# A nanobody at the arginine site of a DUF1214 protein

An arginine projects from a strand of a bacterial DUF1214 domain-containing protein, placing a positive charge on a surface rich in aromatic and aliphatic side chains. This protein is the target, and the binder is a 117-residue nanobody. All structures and binding effects described here are inferred by computation, not observed.

Target sequence: MPSLFGTGVFPATTRDADGKFLDGAHTYKLNLPANVPAALFWSVTAYDNLTASGLDNGQPFPSLNQRDKPAQNSDGSTDLYFGPESPGTGKNWIRTVPGKGFLVIVRLYGPKQAFFDQRWKQRDLIRP

Starting nanobody: QVQLQESGGGLVQAGGSLRLSCAASGSDFRILEMGWYRQAPGKQRELVAVISSGGTIYADSVKGRFTISRDNAKNTVYLQMDSLRPEDTAVYYCNALVFGISLGDYWGQGTQVTVSS

The predicted pose of the binder on its target:
Amino acid sequence: MPSLFGTGVFPATTRDADGKFLDGAHTYKLNLPANVPAALFWSVTAYDNLTASGLDNGQPFPSLNQRDKPAQNSDGSTDLYFGPESPGTGKNWIRTVPGKGFLVIVRLYGPKQAFFDQRWKQRDLIRP
Amino acid sequence: QVQLQESGGGLVQAGGSLRLSCAASGSDFRILEMGWYRQAPGKQRELVAVISSGGTIYADSVKGRFTISRDNAKNTVYLQMDSLRPEDTAVYYCNALVFGISLGDYWGQGTQVTVSS
């Protein structure tokens, strides 16, 4: 049953676009298309895939949310990078830990009809 | 297979404090996030606070007055509500994002908080 009480969640992403498990030693990119169907905000979080705990990665929060005003592309989409090293100044980054697999969860706060109708879809994580 | 049990609601005078609790029970589950939402009469449900291993998020209307915390050993989330105002009057709902056989949202039945002026 869709959540009518203010949240929506996409299935946990454990594999990249090639079907391989997400590996903390590699760099991945997630593109969130423009017009994410969240009336309040969205969040993206990386979890350790063995413990389901947030990655203990030396960053204060292993997540990024819309209220942090992440960098956006000119078409309104947002690129988020996952990897053990920074993708560069001004890019959105969630640090991963070499030797640890992880999973990614996209969550919508105040989900709109496009979420329930599956008209807006999360893209695969890719190796850039 | 996850059940959420809220407690700690009630009547309090403005300026007072309350502590809400929400305990998760069940088997073979991992809680990824827990949070509190509220719904005042005639209004839409709104976010109050969320806690995960990635940190905390608060609605602007409660920052500095409310504190969310978690006891992982008890699978319990708390909402400490200080400096309460009449506009905080609402039914408060616990939410948990749970990873088990599949990823799912679970909701409690709600607890009433009433702040008298």
């Amino acid at each position: 049953m869709p959540s009518l009480f203010g949240t929506g969640v996409f299935p946990a992403t454990t594999r990249d676009a090639d079907g391989k498990f997400l590996d903390g030693a590699h760099t991945y990119k997630l593109n969130l298309p423009a017009n994410v169907p969240a009336a309040l905000f969205w969040s993206v979080t990386a979890y350790d895939n063995l413990t389901a705990s947030g990655l203990d990665n030396g960053q204060p929060f292993p997540s990024l949310n819309q209220r942090d005003k992440p960098a956006q592309n000119s078409d309104g989409s947002t690129d988020l990078y996952f990897g053990p090293e920074s993708p560069g100044t001004g890019k959105n980054w969630i640090r991963t830990v070499p030797g640890k697999g992880f999973l990614v969860i996209v969550r919508l706060y105040g989900p709109k009809q496009a979420f329930f109708d599956q008209r807006w879809k999360q893209r695969d994580l890719i190796r850039p | 297979q996850v059940q959420l049990q809220e407690s700690g609601g009630g009547l309090v005078q403005a300026g007072g404090s309350l502590r809400l609790s929400c305990a998760a029970s069940g088997s073979d589950f991992r809680i990824l996030e827990m949070g509190w939402y509220r719904q005042a009469p005639g209004k839409q449900r709104e976010l109050v606070a969320v806690i995960s291993s990635g940190g905390t998020i608060y609605a602007d209307s409660v920052k500095g007055r409310f504190t969310i915390s978690r006891d992982n050993a008890k699978n319990t989330v708390y909402l400490q509500m200080d400096s309460l105002r009449p506009e905080d009057t609402a039914v408060y709902y616990c939410n948990a994002l749970v990873f088990g056989i599949s990823l799912g949202d679970y909701w409690g039945q709600g607890t009433q908080v009433t702040v008298s002026s």

Numbering runs sequentially along each chain, without an antibody scheme. The arginine, target Arg107, forms salt bridges with binder Glu33 in CDR1 and Asp105 in CDR3, hydrogen-bonds to Asn95 and lies against Leu97. Each variant is made from the working design, the best so far, and compared with it.

## Variant 1

R30N/I57Q/N95F/D105S reads as a large loss in predicted affinity. In the working design, Arg30 lies against target Thr51 and Ala52, and Ile57 against target Phe41. Asn95 and Asp105 engage target Arg107, with Asp105 also hydrogen-bonding to target Thr7. The variant has no reliable pose, but depriving the arginine of polar partners is a plausible cause.

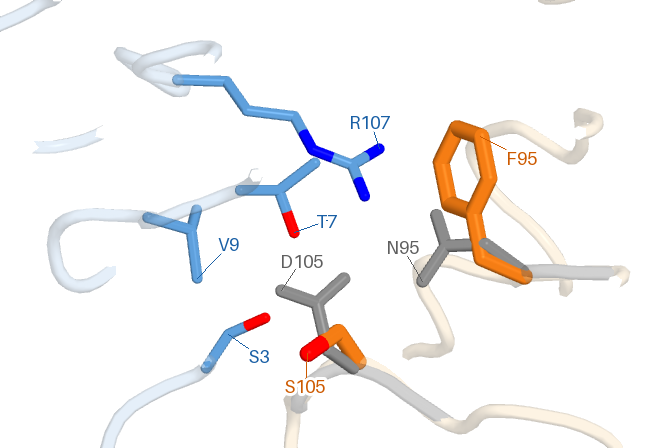
D105S and N95F overlaid on the earlier pose near target Thr7 and Arg107, with old side chains gray, new ones orange and target residues blue. These views use one predicted model apiece and draw its polar contacts as dashes; some don't hold up in repeat predictions, and the text doesn't count them.

## Variant 2

Next to the working design, G54S/L97F/I101R/D105E is predicted to bind far worse. Leu97 normally fits against target Val9 and Arg107, while binder Gly54 and Ile101 make little contact. Phenylalanine adds bulk, and glutamate moves the charge farther out. Either could disturb the fit around the arginine, though no dependable structure confirms this.

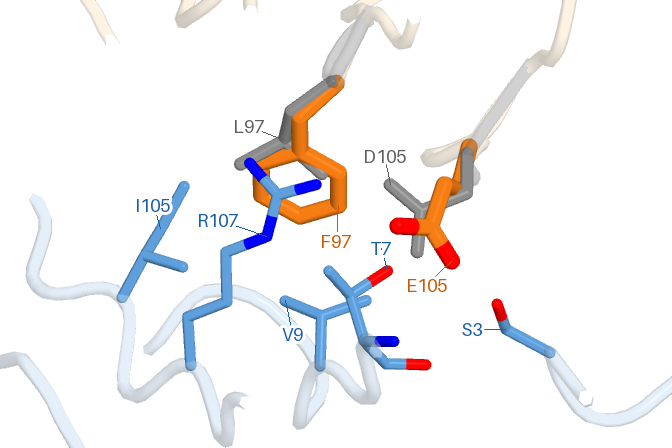
L97F and D105E overlaid on the earlier pose beside target Thr7, Val9 and Arg107.

## Variant 3

The binder receives L32F/G55Y, and the computed outcome is a decline in binding. Leu32 in CDR1 rests against target Tyr47 and Ala52, and Gly55 in CDR2 grazes target Phe61. Both new rings need more room, but their placement is uncertain and the contacts leave the decline unexplained.

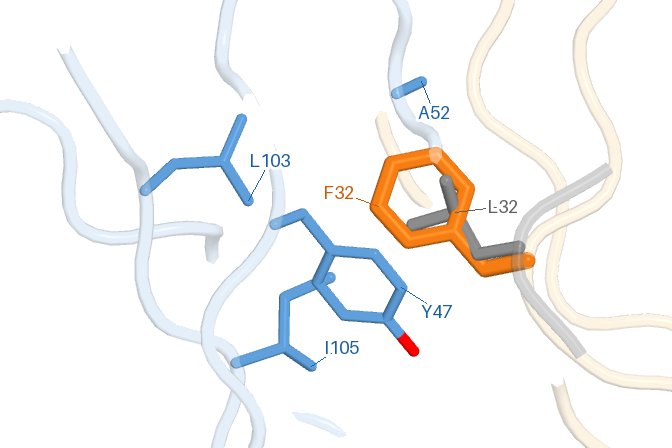
L32F among target Tyr47, Ala52, Leu103 and Ile105.

## Variant 4

Modelled binding after V50T/L97P/F99I/D105H moves sharply downward. Val50 in CDR2 ordinarily contacts target Tyr109, and Phe99 only brushes the target. No trustworthy pose emerges. Proline may distort the backbone at binder position 97, and mostly neutral histidine is a poor substitute in the salt bridge to target Arg107.

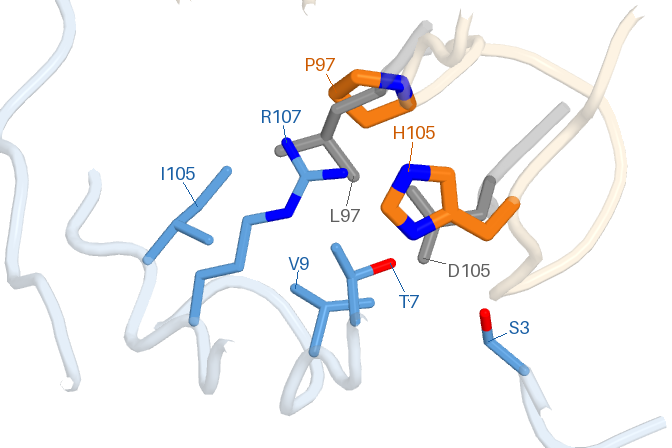
D105H and L97P overlaid on the earlier pose near target Thr7, Val9 and Arg107.

## Variant 5

With E33D/L97R/L103I/D105Y, predicted binding deteriorates greatly. The replacements shorten one acidic partner of target Arg107, remove the other and put a positive charge nearby. They also reshape binder Leu103, which covers target Val9 and Ile105. Electrostatic mismatch is a reasonable inference, although the complex cannot be placed with confidence.

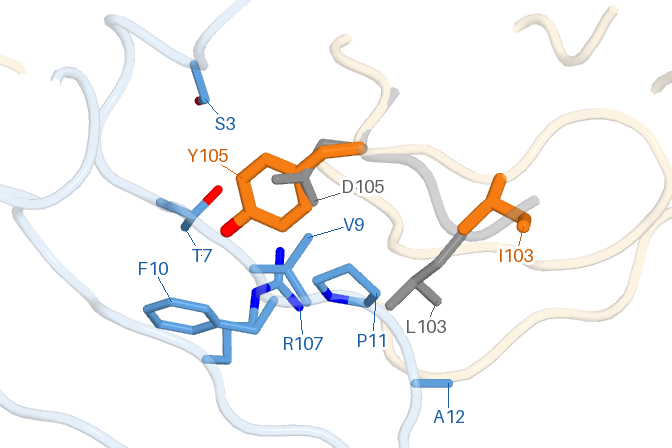
D105Y and L103I overlaid on the earlier pose near target Thr7, Val9, Ala12 and Arg107.

## Variant 6

S52T/G54S/G104R probably makes no real difference to predicted affinity. Ser54 in CDR2 settles against target Phe61, which glycine only skimmed, while binder positions 52 and 104 lack lasting contacts before and after. The added contact brings no evident net benefit, and the replacements are not kept.

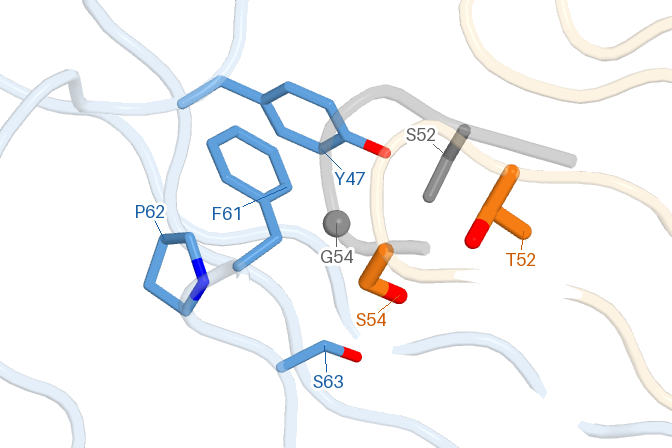
G54S and S52T near target Tyr47, Phe61, Pro62 and Ser63.

## Variant 7

Compared with the working design, L32F/G54S is expected to bind worse. Ser54 appears tolerated in variant 6, so suspicion falls on fitting phenylalanine against target Tyr47 and Ala52 in this background. The pose is unsettled, however, and neither replacement is tested alone.

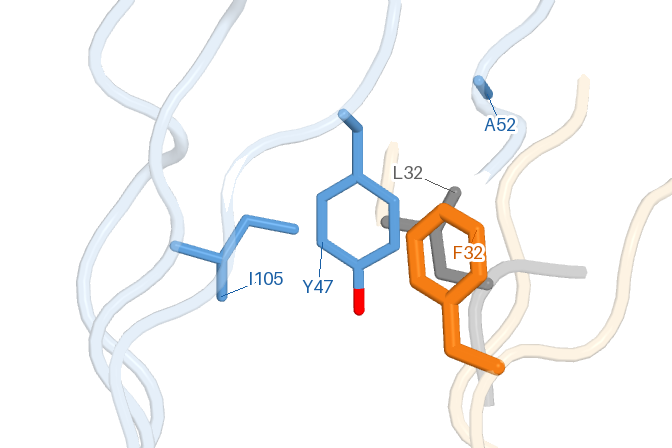
L32F beside target Tyr47, Ala52 and Ile105.

## Variant 8

The change is S52R/S53L/G54S/L97E, and the predicted outcome is a steep decline in binding. Larger side chains enter a stretch of CDR2 that has only glancing contacts, and no credible pose results. Glutamate at binder position 97 might seem to suit target Arg107, but it may sacrifice leucine's nonpolar contact with target Val9 and crowd the binder's existing acids.

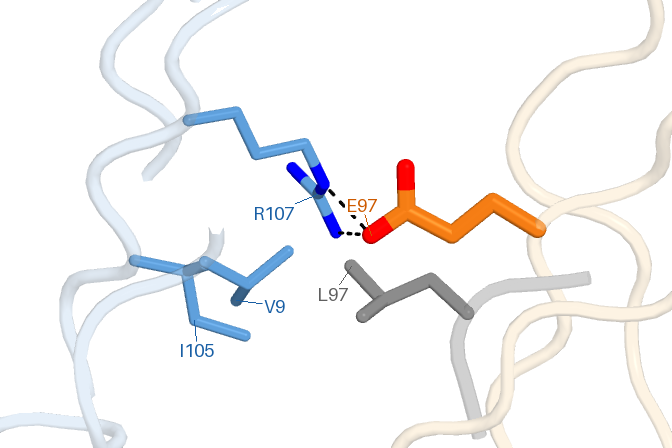
L97E beside target Val9, Ile105 and Arg107.

## Variant 9

After L32W/F99R, computed binding falls a long way. Tryptophan may be too large for leucine's place against target Tyr47 and Ala52. Arginine brings charge where Phe99 lightly meets nonpolar target Ala12 and Leu103. Without a reliable structure, both explanations remain tentative.

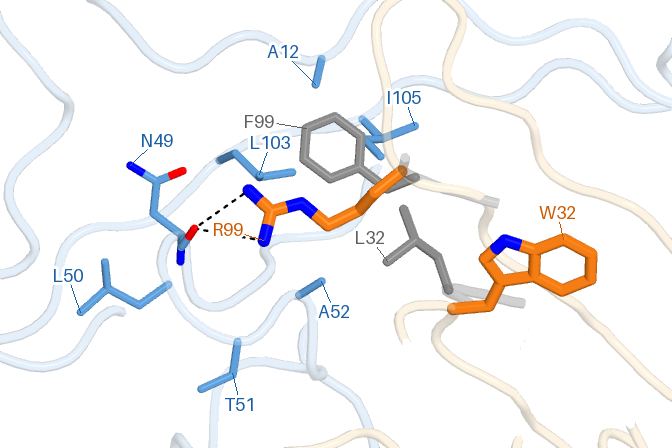
F99R and L32W near target Ala12, Ala52, Leu103 and Ile105.

## Variant 10

With L32F/S53A/G55Y, predicted binding improves, and this becomes the working design. Phe32 keeps leucine's contacts and extends to target Leu103 and Ile105, covering more hydrophobic surface. Tyr55 lies against target Ser43 and Tyr109 and hydrogen-bonds to both. Elsewhere, binder Arg30 gains a hydrogen bond to the backbone of target Asn49, and binder Leu103 reaches target Ala12.

Only S53A separates this design from variant 3, so alanine makes the difference in this combination. Like serine, it merely grazes target Tyr47, Gly54 and Pro62. Its effect may therefore be indirect, perhaps letting CDR2 settle so that both rings fit.

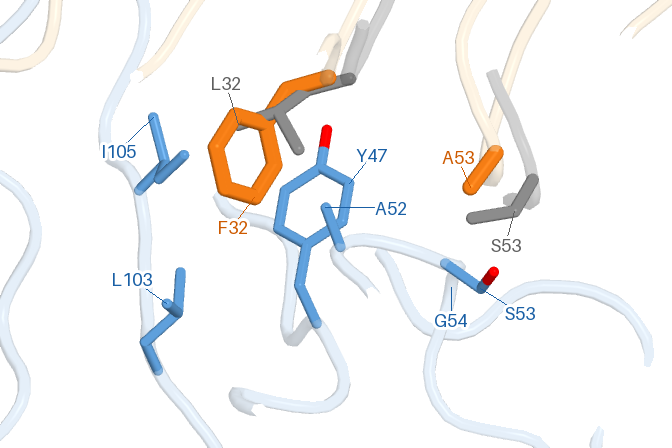
L32F and S53A near target Tyr47, Ala52, Gly54, Leu103 and Ile105.

## Variant 11

S52G/Y55F/L103I/D105W amounts to a large loss in expected affinity. It removes the groups that link binder Ser52 to target Tyr47, Tyr55 to target Ser43 and Tyr109, and Asp105 to target Thr7 and Arg107. Losing these polar bonds could explain the result, but the variant's geometry is unresolved.

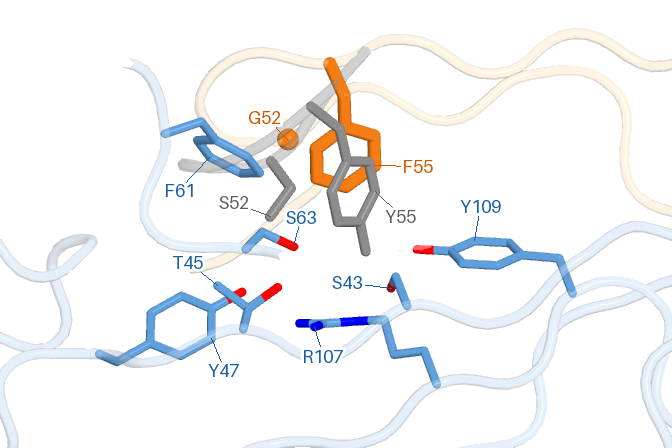
Y55F and S52G near target Ser43, Tyr47 and Tyr109.

## Variant 12

Next to the working design, S52N/F99W/G100S/I101R is predicted to bind better, and all four replacements are carried forward. Trp99 in CDR3 reaches target Ala12, where phenylalanine had no persistent contact. Asn52 gives up serine's hydrogen bond to target Tyr47, and Ser100 and Arg101 find no steady partner. The larger ring may supply the gain, though it is not isolated.

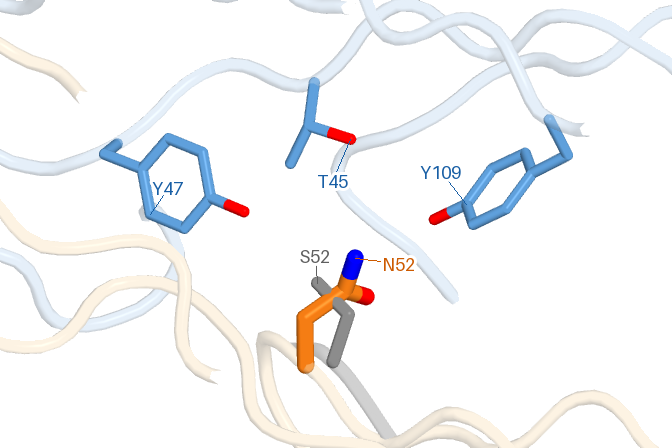
S52N near target Thr45, Tyr47 and Tyr109.

## Variant 13

The binder receives I57M/W99V, and the modelled outcome is weaker binding. Met57 still meets target Phe41, but the small Val99 loses target Ala12. Binder framework residue Leu47 also parts from target Leu40 and Tyr109. The result fits a useful role for tryptophan, without clearing methionine of blame.

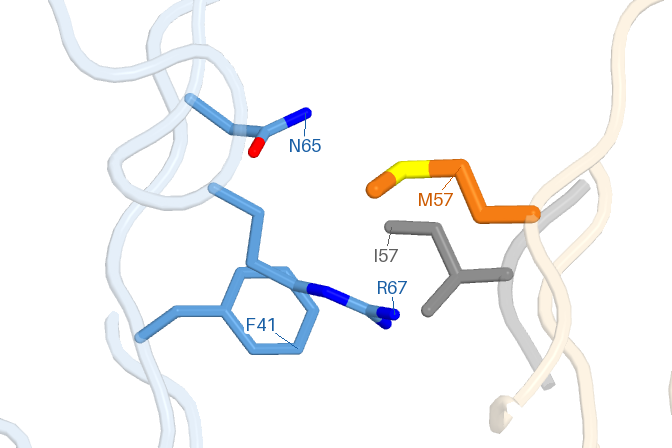
I57M near target Phe41, Asn65 and Arg67.

## Variant 14

Predicted binding after F32Y/V50P/Y55I/D105L drops steeply. Leu105 touches target Val9 but cannot replace aspartate's bonds to target Thr7 and Arg107. Tyr32 loses target Leu103, Ile55 loses tyrosine's contact with target Ser63, and binder Leu103 leaves target Val9. Pro50 still meets target Tyr109 and Glu33 gains a hydrogen bond to target Tyr47, apparently too little to compensate.

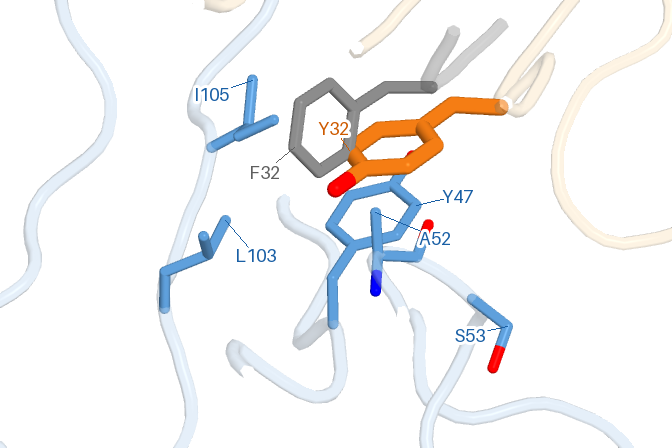
F32Y among target Tyr47, Ala52, Leu103 and Ile105.

## Variant 15

With E33I/N52I/N95L/D105Q, computed binding deteriorates severely. Target Arg107 is left without its acidic partners or its hydrogen bond from Asn95, and Ile33 cannot hydrogen-bond to target Tyr109 as glutamate does. No firm pose is available, but surrounding an uncompensated charge with nonpolar groups is probably costly.

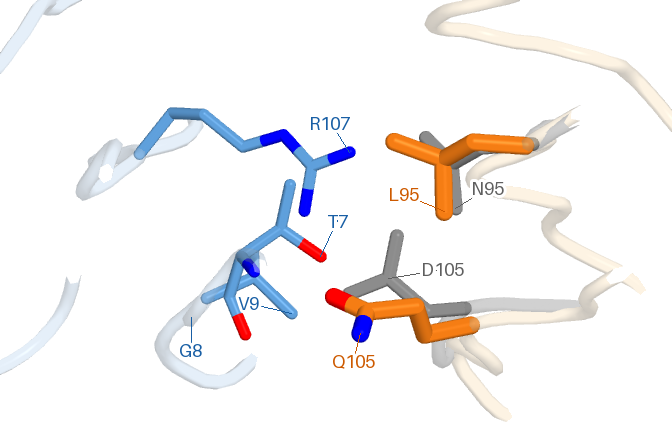
D105Q and N95L overlaid on the earlier pose near target Thr7, Val9 and Arg107.

## Variant 16

G54A/G104R reads as a gain in predicted affinity, and both replacements are kept. Ala54 adds a methyl group against the nonpolar ring of target Pro62. Binder Ala53 now meets target Ser53, while Arg30 leaves target Ala52. Arg104 has no steady contact and also appears in the neutral variant 6, which points toward alanine without proving it responsible.

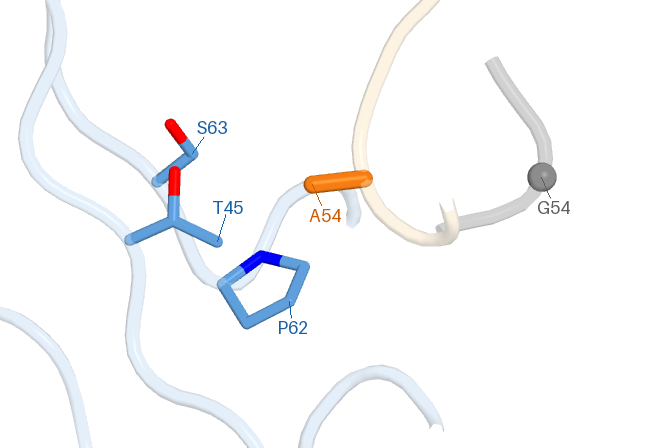
G54A near target Thr45, Pro62 and Ser63, with the old binder overlaid on the new pose.

## The final design

Variant 16 is the best overall, with a confidently modelled interface and far better predicted binding than the start. It carries L32F/S52N/S53A/G54A/G55Y/F99W/G100S/I101R/G104R.

Final sequence: QVQLQESGGGLVQAGGSLRLSCAASGSDFRIFEMGWYRQAPGKQRELVAVINAAYTIYADSVKGRFTISRDNAKNTVYLQMDSLRPEDTAVYYCNALVWSRSLRDYWGQGTQVTVSS

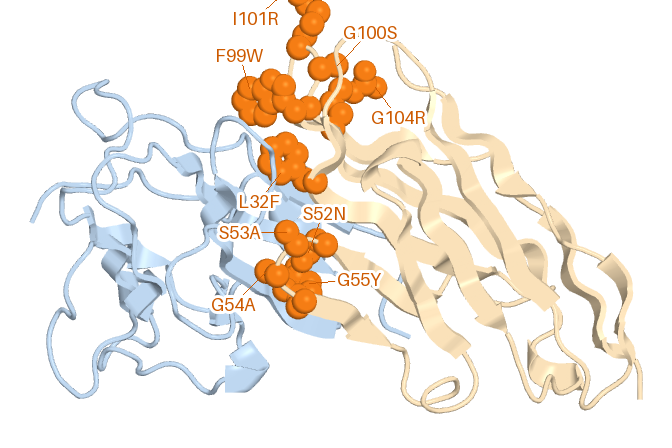
The whole final complex, with the target pale blue, the binder pale orange and side chains that differ from the start as orange spheres.

## What this target wants from a binder

The predictions favor keeping the partners of target Arg107: acidic Glu33 and Asp105, polar Asn95 and aliphatic Leu97. Every variant that alters any of them fares far worse, although always with other replacements present.

Around this center, they favor Phe32 and binder Leu103 on the hydrophobic patch around target Ile105, Trp99 against target Ala12 and Thr14, and Tyr55 hydrogen-bonding to target Ser43 and Tyr109. Small alanines suit binder positions 53 and 54, and the Phe32 and Tyr55 pair helps only once Ala53 accompanies it.

They disfavor combinations that remove or resize the acids, put charge, proline or an aromatic ring at binder position 97, or take position 32 beyond phenylalanine to tyrosine or tryptophan.